Interviewer: The target is an ABM domain-containing protein from Myxococcus: MAVMVMVKLRSQSEYDAVARELVRRGVTSTALLSHVSAATDEGFLVVDIWPSRQAWEQFVSSKLEPCMKAVPGIARPEVRIFEAYNVGWPGRMAEAEEQPQAH

The starting antibody Fv, numbered sequentially along each chain: VH: QVQLQQPGAEVVKPGASVRLSCKASGYTITDYIMNWVKQRPGQGLEWIGNIDPDNGKTNHNEKFKSKATLTADTSSSTAYMQLSSLTSDDSAVYYCARQQWLTRAFAYWGQGTTLTVSS VL: DVQMTQSPASLSVSVGETVTITCRASENIKKKLAWYQQKQGKSPQLLVYAGIEVKAGVPSRFSGSGSGTQYSLKINSLQSEDFGSYYCQHVYKHPFTFGSGTKLEIK

Predicted starting complex, target first:
């Protein structure tokens, strides 16, 4: 079951610092299906679609957490995980979950 | 795959010291805080303390501050807990557990070392 | 220090029943709470993190809920493999105290 993951960071500068650390460590591909980020009135929001809760948890444990720990002064973000009800792709109607493709 | 390996058993005499080990594999030990937990036979879990292997910083439950010394050796990917002035009250299973950075929950546990303090 | 009051201390229940285990913290712990299952002779295993998030691979009959000072673990339609001990733990501030545990025995 695909999941929608919402990560609330304090700022774009925190997002950018984590992104730079991921690049520096050579994290260039993941099982991630979709990644959107934007500034909000409460900080900086990331909305991801992952093919499963397990794929998200594996990415967190093996890649994301080491990067975040390495960023000086970073606050632990608020994270919410929801089972996806419907996931739409360009040119396709809602249907049973599609297998993830290489990114 | 993340694994924490502990010796299965240690038998020591009262008044001695012992150093329990927790060897980490499948990740870089400096990326996560390591915790230690005590469980006496038939009893609940007690948090002893933790160590950040990246900088050696420790935190202790006050109950264990003079009993337990926490260290880490990054070159061997091993965390250690030394228990001093052993008594029968120290006979227990001792776990190491890796703290997730994001949630602080203990997602990975060693199999535990059974310490027996016996004359 | 934050103190954790876990109840009940033990339950004897049948397969198929629903159980709820509760933890109360002495102050607001902001969902910095985990639930663990420990089967006899085994290491604890993480079931729920961040108060409400069920770890991947944990059966869907397990759920966590709560906020502030009150948290619960619910097991719907209990299975024979669910017997053992359950512990809550806050990870809000040091010391990271465990609840006293709940022993779940299957009739």
């Amino acid at each position: 079951m695909a999941v929608m993951v919402m990560v609330k960071l304090r700022s774009q500068s925190e997002y950018d610092a984590v992104a730079r650390e991921l690049v520096r460590r050579g994290v260039t591909s993941t099982a991630l299906l979709s990644h959107v980020s934007a500034a909000t009135d409460e900080g900086f929001l990331v909305v991801d679609i992952w093919p499963s809760r397990q794929a998200w948890e594996q990415f967190v444990s093996s890649k994301l957490e080491p990067c975040m720990k390495a960023v000086p002064g970073i606050a632990r973000p608020e994270v919410r995980i929801f089972e996806a009800y419907n996931v739409g792709w360009p040119g396709r109607m809602a249907e049973a979950e599609e297998q993830p493709q290489a990114h | 795959q993340v694994q924490l390996q502990q010796p299965g058993a240690e038998v020591v005499k009262p008044g001695a010291s012992v150093r329990l080990s927790c060897k980490a594999s499948g990740y870089t030990i400096t990326d996560y805080i390591m915790n230690w937990v005590k469980q006496r036979p038939g009893q609940g879990l007690e948090w002893i303390g933790n160590i950040d292997p990246d900088n050696g910083k420790t935190n202790h439950n006050e109950k264990f501050k003079s009993k337990a010394t926490l260290t880490a050796d990054t070159s061997s990917s091993t965390a250690y807990m030394q228990l001093s002035s052993l008594t029968s009250d120290d006979s227990a299973v001792y776990y190491c557990a890796r703290q997730q950075w994001l949630t602080r929950a203990f997602a990975y546990w060693g199999q535990g070392t059974t310490l027996t303090v016996s004359s | 220090d934050v103190q954790m009051t876990q109840s009940p201390a033990s339950l004897s229940v049948s397969v198929g029943e629903t159980v709820t285990i509760t933890c109360r913290a002495s102050e607001n712990i902001k969902k910095k709470l985990a639930w663990y299952q420990q089967k006899q002779g085994k290491s604890p295993q993480l079931l729920v993190y961040a108060g409400i998030e069920v770890k991947a691979g944990v059966p869907s009959r397990f759920s966590g809920s709560g906020s502030g000072t009150q948290y619960s673990l619910k097991i719907n339609s209990l299975q024979s493999e669910d017997f053992g001990s359950y512990y809550c733990q806050h990870v809000y501030k040091h010391p990271f105290t465990f609840g006293s545990g709940t022993k779940l025995e299957i009739k």

Designer: Every structure and effect here is a model's prediction, with no binding measurements behind it.

Interviewer: Can you tell me whether heavy Tyr32→Ile + heavy Trp101→Val + light Glu53→Ile improves affinity?

Designer: No, predicted affinity drops sharply, and the model cannot place the antibody reliably. Heavy Trp101, in CDR-H3, lies against target Glu65, Met68, Lys69, Ile74, Arg76 and Pro77, a surface valine is probably too small to cover. The isoleucines also give up heavy Tyr32's hydrogen bonds and light Glu53's salt bridges, so the blame can't be assigned.

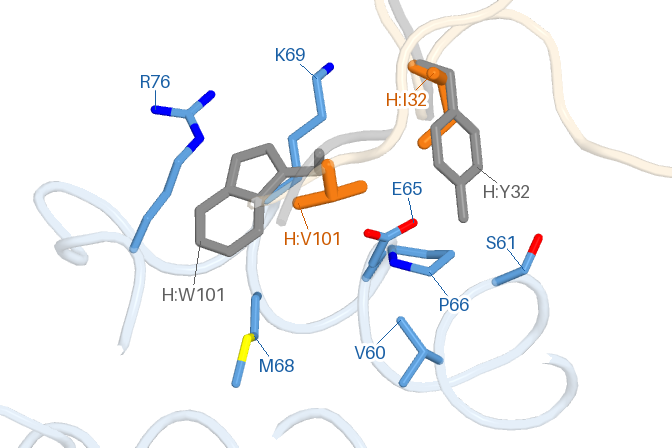
Heavy Trp101→Val + Tyr32→Ile overlaid on the parent's pose near target Glu65, Pro66 and Met68, with old side chains gray, new ones orange and target residues blue. Dashes in these pictures mark polar contacts in a single prediction; some don't hold up in repeat predictions, and the text doesn't count them.

Interviewer: How does heavy Tyr32→His + heavy Arg104→Leu + light Glu53→Gln stack up against the parent?

Designer: Ahead in predicted binding, so it becomes the parent. Heavy Arg104 put a positive charge beside target Arg76; leucine keeps the packing, presumably without the repulsion. Heavy His32, in CDR-H1, still bonds to target Ser61's backbone but loses tyrosine's contacts with Glu65 and Pro66. Light Gln53, in CDR-L2, trades salt bridges for hydrogen bonds to target Arg53 and the Ile81 backbone.

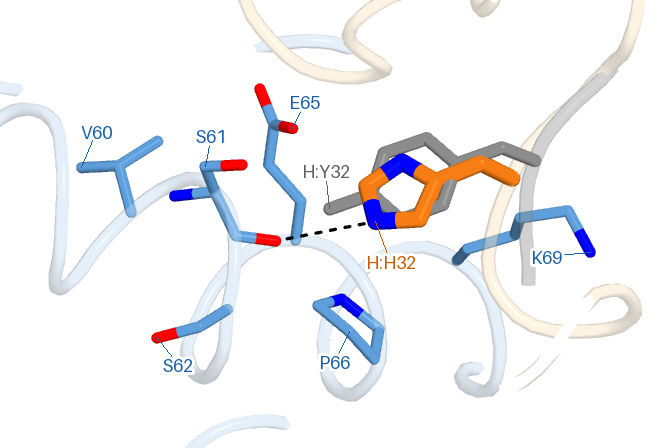
Heavy Tyr32→His near target Ser61, Glu65 and Pro66.

Interviewer: I'm tempted to drop heavy Gln100→Thr + Tyr108→Asn. Would I miss a better binder?

Designer: No, predicted binding declines steeply, leaving no dependable pose. In the parent, these CDR-H3 residues only graze target Glu65 and Ser61, respectively. Such light contacts don't explain the loss; perhaps the loop's shape suffers.

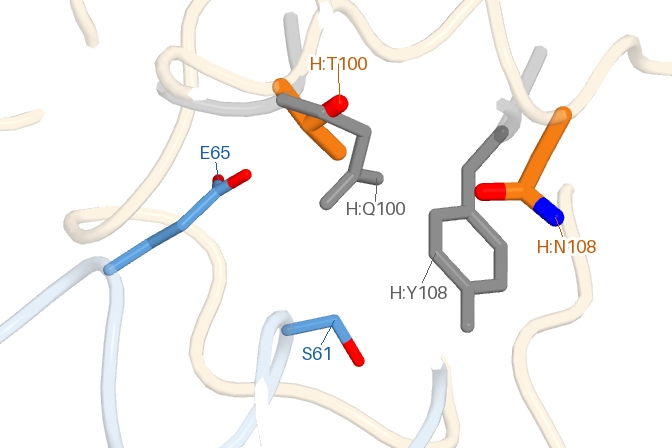
Heavy Gln100→Thr + Tyr108→Asn near target Ser61 and Glu65.

Interviewer: Does heavy Leu102→Met + light Lys55→Arg improve binding?

Designer: No, the prediction is much worse and the placement uncertain. Heavy Leu102 nestles among target Trp56, Val60, Pro77 and Val79, with its backbone bonded to Glu65. Flexible methionine may fit that hydrophobic patch less snugly. Light Lys55 only brushes target Arg53 and Glu57, but its mutation could contribute.

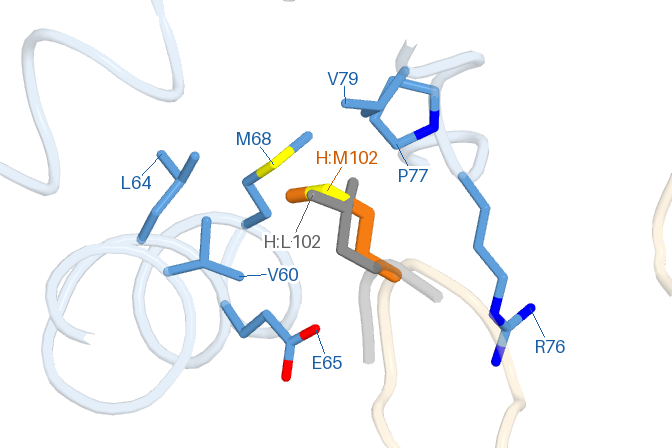
Heavy Leu102→Met near target Val60, Glu65, Pro77 and Val79.

Interviewer: Tell me whether affinity improves with heavy Asp52→Tyr + Leu104→Arg.

Designer: No, modelled affinity falls a long way, and no convincing complex forms. Tyrosine cannot make the salt bridge from heavy Asp52, in CDR-H2, to target Lys69, and arginine brings back a like charge near target Arg76. Both changes plausibly hurt against these basic residues.

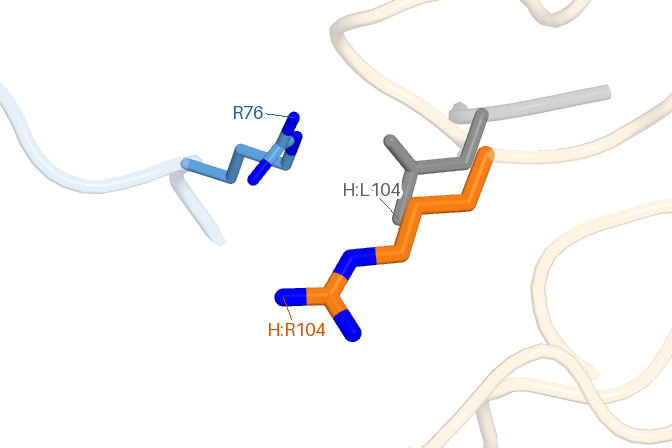
Heavy Leu104→Arg beside target Arg76.

Interviewer: Where does heavy Asp31→Ser + Leu104→Tyr stand against the parent?

Designer: Far behind in the model, with its pose unresolved. Heavy Asp31 pairs with target Arg25 and rests on Pro66, and serine lacks the charge for that pairing. Tyrosine may also be too bulky where leucine meets target Arg76.

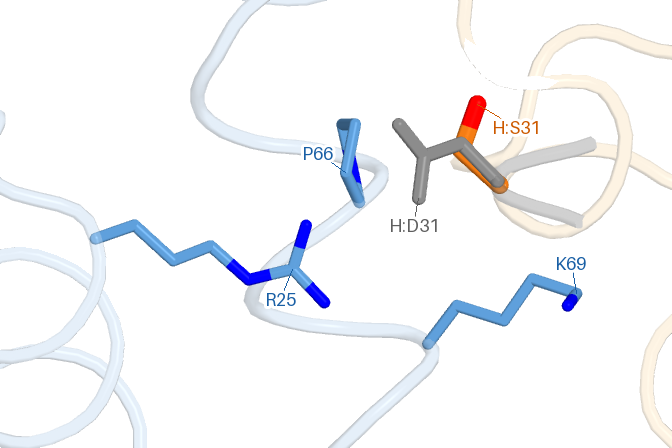
Heavy Asp31→Ser overlaid on the parent's pose near target Arg25, Pro66 and Lys69.

Interviewer: Would skipping heavy Leu102→Phe + Thr103→Tyr + Leu104→Tyr cost me a better binder?

Designer: No, expected binding is far weaker, and the model finds no trustworthy arrangement. Heavy Thr103 scarcely reaches target Glu65, but both flanking leucines lie against the target. Three consecutive aromatic rings may crowd the loop, though no single one can be blamed.

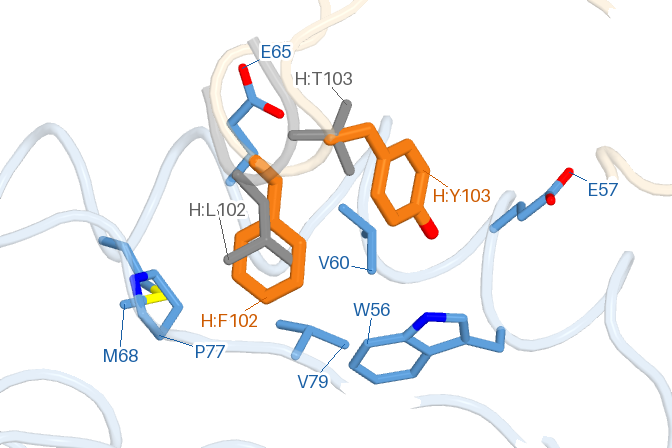
Heavy Leu102→Phe + Thr103→Tyr near target Trp56, Val60, Pro77 and Val79.

Interviewer: Does heavy His32→Tyr + light Gln53→Glu help binding?

Designer: No, it's predicted to be roughly neutral, so the parent stays. Tyrosine regains target Glu65 and Pro66, and glutamate restores the salt bridge to target Arg53, while some packing on target Trp56 goes. This variant is the starting antibody with only heavy Arg104→Leu, which suggests that mutation supplies the earlier gain.

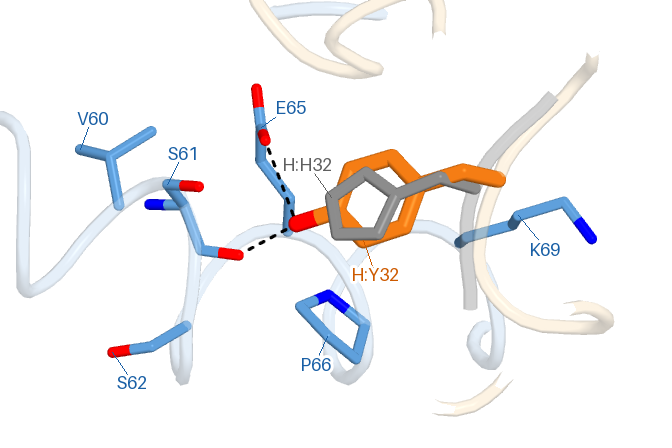
Heavy His32→Tyr near target Ser61, Glu65 and Pro66.

Interviewer: Can you say whether heavy Thr30→Met + Leu104→Pro raises affinity?

Designer: No, computed affinity drops heavily, and the docking becomes unreliable. Heavy Thr30 bonds to target Lys69 through its backbone, which methionine could also do in principle. Proline restricts the backbone and may distort CDR-H3 where leucine leans on target Arg76, but the two mutations aren't separated.

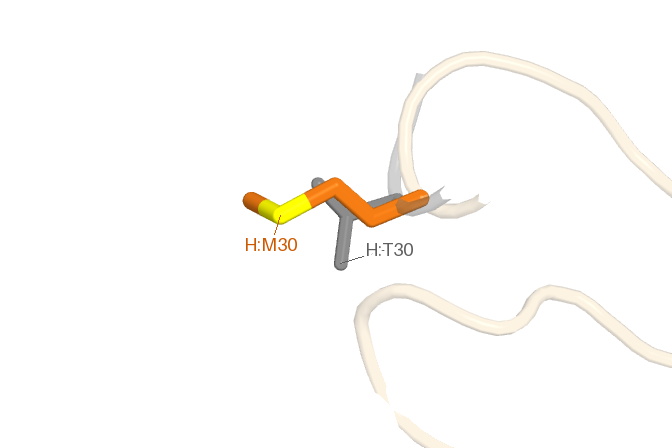
Heavy Thr30→Met, with no target residue close enough to draw.

Interviewer: How does heavy Leu102→Phe + light Tyr49→Asn compare with the parent?

Designer: Far behind by prediction, without a settled pose. Light Tyr49, a framework residue, hydrogen-bonds to target Arg53 and Glu57 and lies against Trp56 and Ile81. Asparagine probably lacks the reach for all that, and phenylalanine may overfill heavy Leu102's patch.

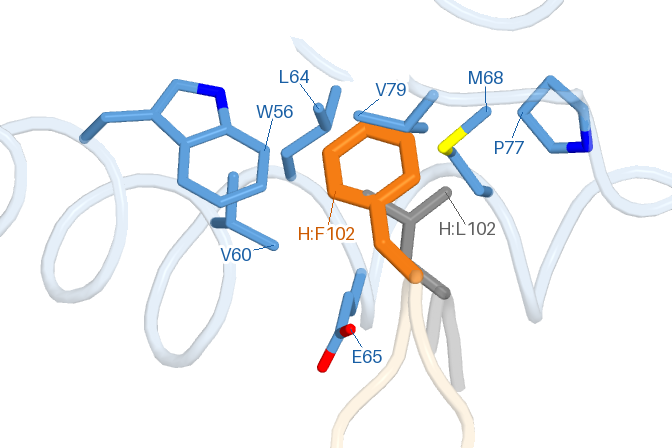
Heavy Leu102→Phe overlaid on the parent's pose near target Trp56, Val60, Pro77 and Val79.

Interviewer: Suppose I drop heavy Ile33→Phe + Tyr108→Leu. Do I lose a better binder?

Designer: No, predicted binding deteriorates badly, and the pose is in doubt. Heavy Ile33, in CDR-H1, hardly meets target Lys69, and heavy Tyr108 only skims target Ser61. The contacts offer no clear explanation.

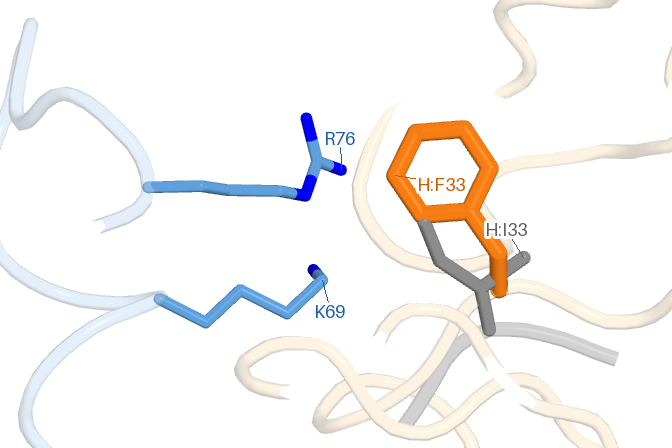
Heavy Ile33→Phe near target Lys69 and Arg76.

Interviewer: Does heavy Ala105→Ser + Phe106→Leu improve binding?

Designer: Yes, in the prediction, and both mutations carry forward. Neither CDR-H3 position has a lasting contact with the target before or after, though heavy His32 now packs against target Glu65. The effect is probably indirect, perhaps through how the loop sits.

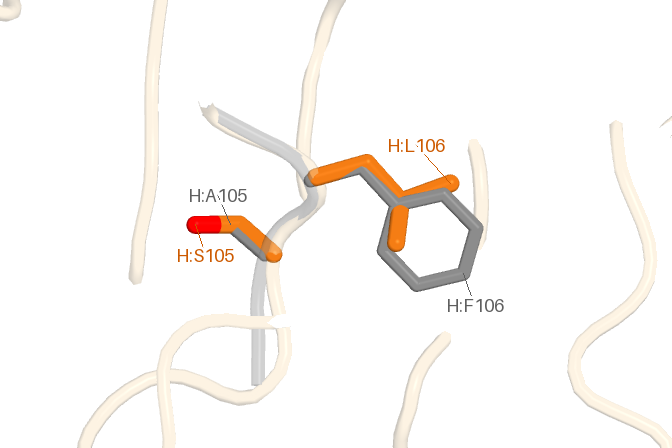
Heavy Ala105→Ser + Phe106→Leu, with no target residue near enough to show.

Interviewer: Tell me whether heavy Thr103→Tyr + Tyr108→His improves affinity.

Designer: Yes, predicted affinity improves, making this the parent. Where threonine made little contact, heavy Tyr103 hydrogen-bonds to target Trp56 and rests its ring on Val79, although heavy Leu102 and light Tyr49 stop packing against that tryptophan. Heavy His108, like the tyrosine before it, only grazes target Ser61. Heavy Tyr103 looks the likelier contributor, but it isn't isolated. Its presence in the unfavorable aromatic trio suggests that its neighbors matter.

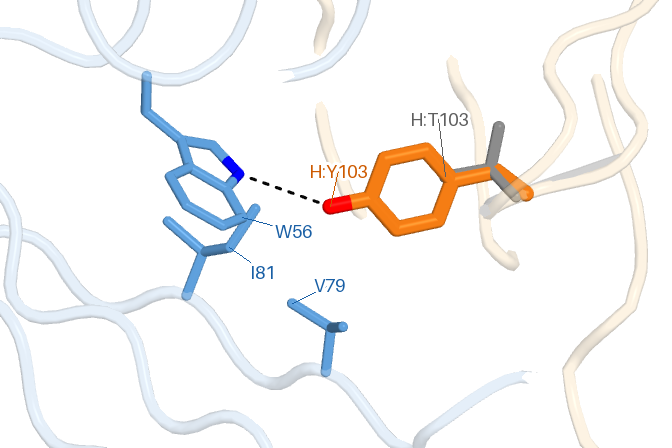
Heavy Thr103→Tyr near target Trp56, Val79 and Ile81.

Interviewer: How does light Val54→Ile + Lys55→Ile stack up against the parent?

Designer: Behind it in modelled binding. The backbone hydrogen bond from light Val54 to target Arg53 disappears, and both isoleucines merely brush the target. Light Tyr49 also loses its bond to target Arg53, and heavy Arg98 its bond to target Ser61. CDR-L2 may shift against this charged surface.

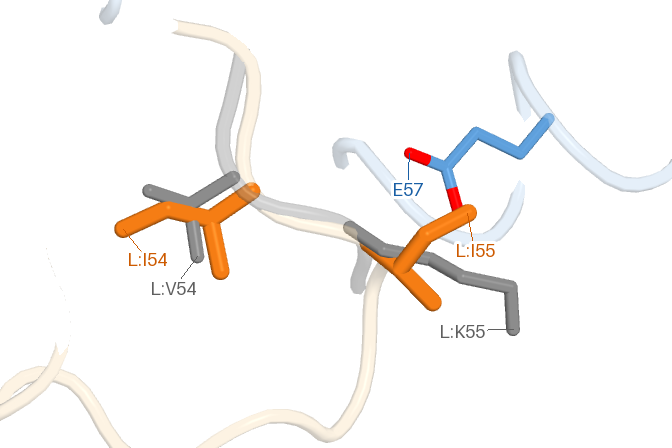
Light Val54→Ile + Lys55→Ile near target Glu57.

Interviewer: I'm tempted to leave out heavy Asp31→Pro + Leu102→Tyr. Would I miss a better binder?

Designer: No, computed binding falls steeply, and the model can't settle on a complex. Proline removes the charge that pairs with target Arg25. Tyrosine brings bulk and a hydroxyl to leucine's place among target Val60, Pro77 and Val79. Either could be responsible.

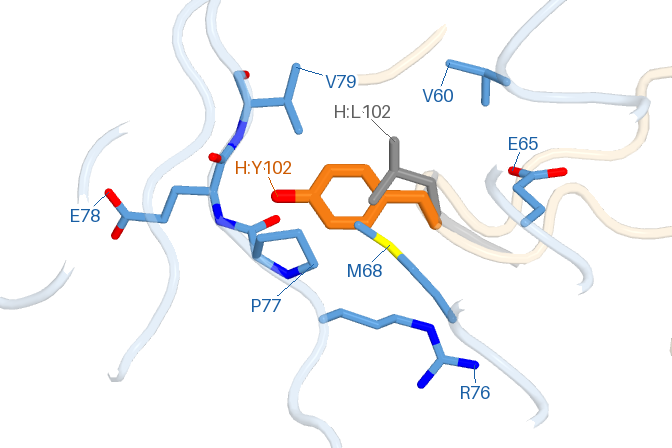
Heavy Asp31→Pro's companion mutation, Leu102→Tyr, overlaid on the parent's pose near target Val60, Pro77 and Val79.

Interviewer: Does heavy Asp54→Thr + light Tyr49→Leu + light Lys55→Arg strengthen binding?

Designer: No, it's predicted to make binding much worse, with no reliable placement. Heavy Asp54 and light Lys55 are at the fringe of the interface. Leucine cannot supply light Tyr49's hydrogen bonds to target Arg53 and Glu57, making it a suspect, though light Lys55→Arg has now appeared in both of these kinds of setback: with a changed light Tyr49 and with a changed heavy Leu102.

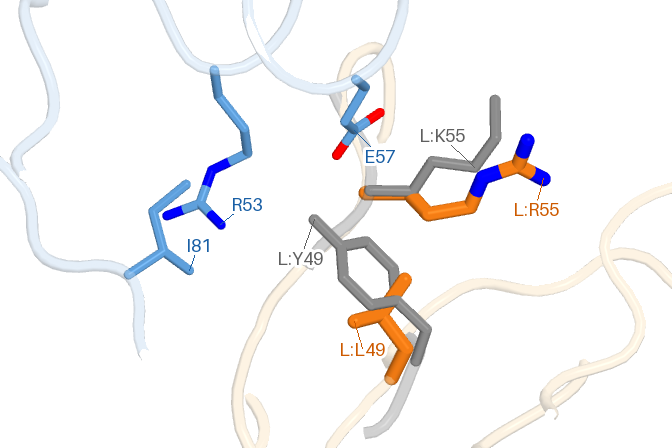
Light Tyr49→Leu + Lys55→Arg near target Arg53, Glu57 and Ile81.

Interviewer: Can you tell me whether heavy Arg98→Gln + Gln100→Leu improves affinity?

Designer: No, predicted affinity drops sharply. Heavy Arg98, at the base of CDR-H3, hydrogen-bonds to target Ser61, while glutamine makes no stable contact. Heavy Leu100 gains packing on target Glu65, and heavy His32 on target Ser61, but that apparently doesn't compensate. A hydrophobic side chain may also be a poor neighbor for the glutamate.

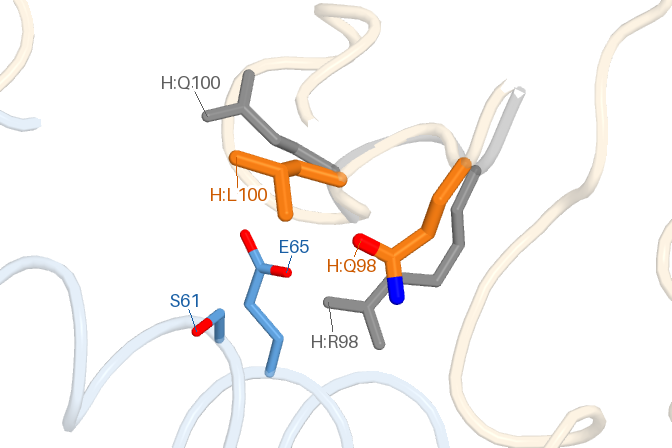
Heavy Gln100→Leu + Arg98→Gln near target Ser61 and Glu65.

Interviewer: How does heavy His32→Ser + Arg98→Phe fare against the parent?

Designer: Behind it, the model predicts. Both hydrogen bonds to target Ser61 go: serine seems too short, and phenylalanine's side chain cannot form one. Heavy Ser32 also gives up target Glu65 and only skims Lys69. Elsewhere, heavy Asp31 loses target Arg25 and heavy Trp101 loses target Pro77, suggesting a wider loosening.

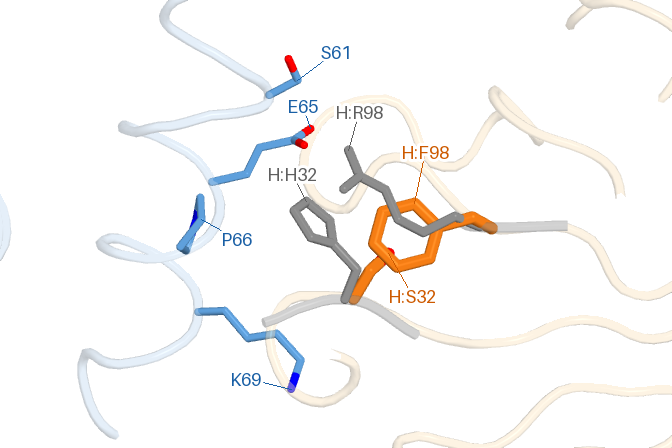
Heavy His32→Ser + Arg98→Phe near target Ser61, Glu65 and Lys69.

Interviewer: Which design is best overall?

Designer: The one carrying heavy Tyr32→His + Thr103→Tyr + Arg104→Leu + Ala105→Ser + Phe106→Leu + Tyr108→His, with light Glu53→Gln. Its predicted binding is far better than the starting antibody's, and its interface is modelled with confidence.

Its sequence: VH: QVQLQQPGAEVVKPGASVRLSCKASGYTITDHIMNWVKQRPGQGLEWIGNIDPDNGKTNHNEKFKSKATLTADTSSSTAYMQLSSLTSDDSAVYYCARQQWLYLSLAHWGQGTTLTVSS VL: DVQMTQSPASLSVSVGETVTITCRASENIKKKLAWYQQKQGKSPQLLVYAGIQVKAGVPSRFSGSGSGTQYSLKINSLQSEDFGSYYCQHVYKHPFTFGSGTKLEIK

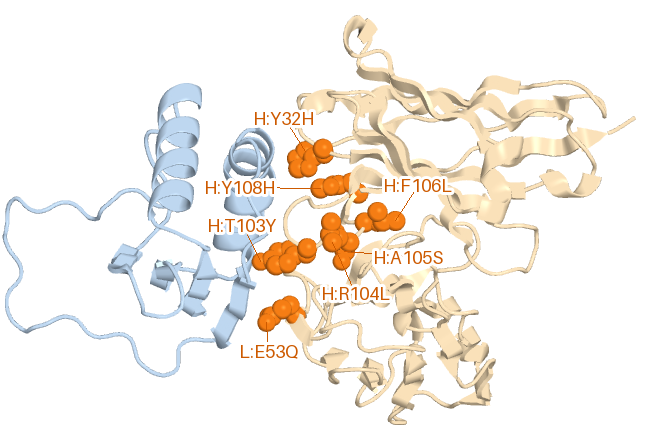
The whole final complex, with the target pale blue, the binder pale orange and side chains that differ from the start as orange spheres.

Interviewer: What does this target want from a binder?

Designer: The predictions favor a hydrophobic CDR-H3 core. Heavy Trp101 spreads its large ring system from target Glu65 to Pro77, heavy Leu102 fits among target Val60, Pro77 and Val79, and heavy Tyr103 reaches target Trp56. The best-supported single change is uncharged leucine at heavy 104, against target Arg76.

Around that core, they favor polar partners: heavy Asp31 and Asp52 for target Arg25 and Lys69, heavy Arg98 and histidine or tyrosine at heavy 32 for target Ser61, and light Tyr49 for target Arg53 and Glu57. Light 53 appears to accept glutamine or glutamate.

They argue against positive charge beside target Arg76, shrinking heavy Trp101, replacing heavy Leu102 or light Tyr49, and disturbing the backbone bond of light Val54. Those warnings come mostly from combined mutations, so each is an inference.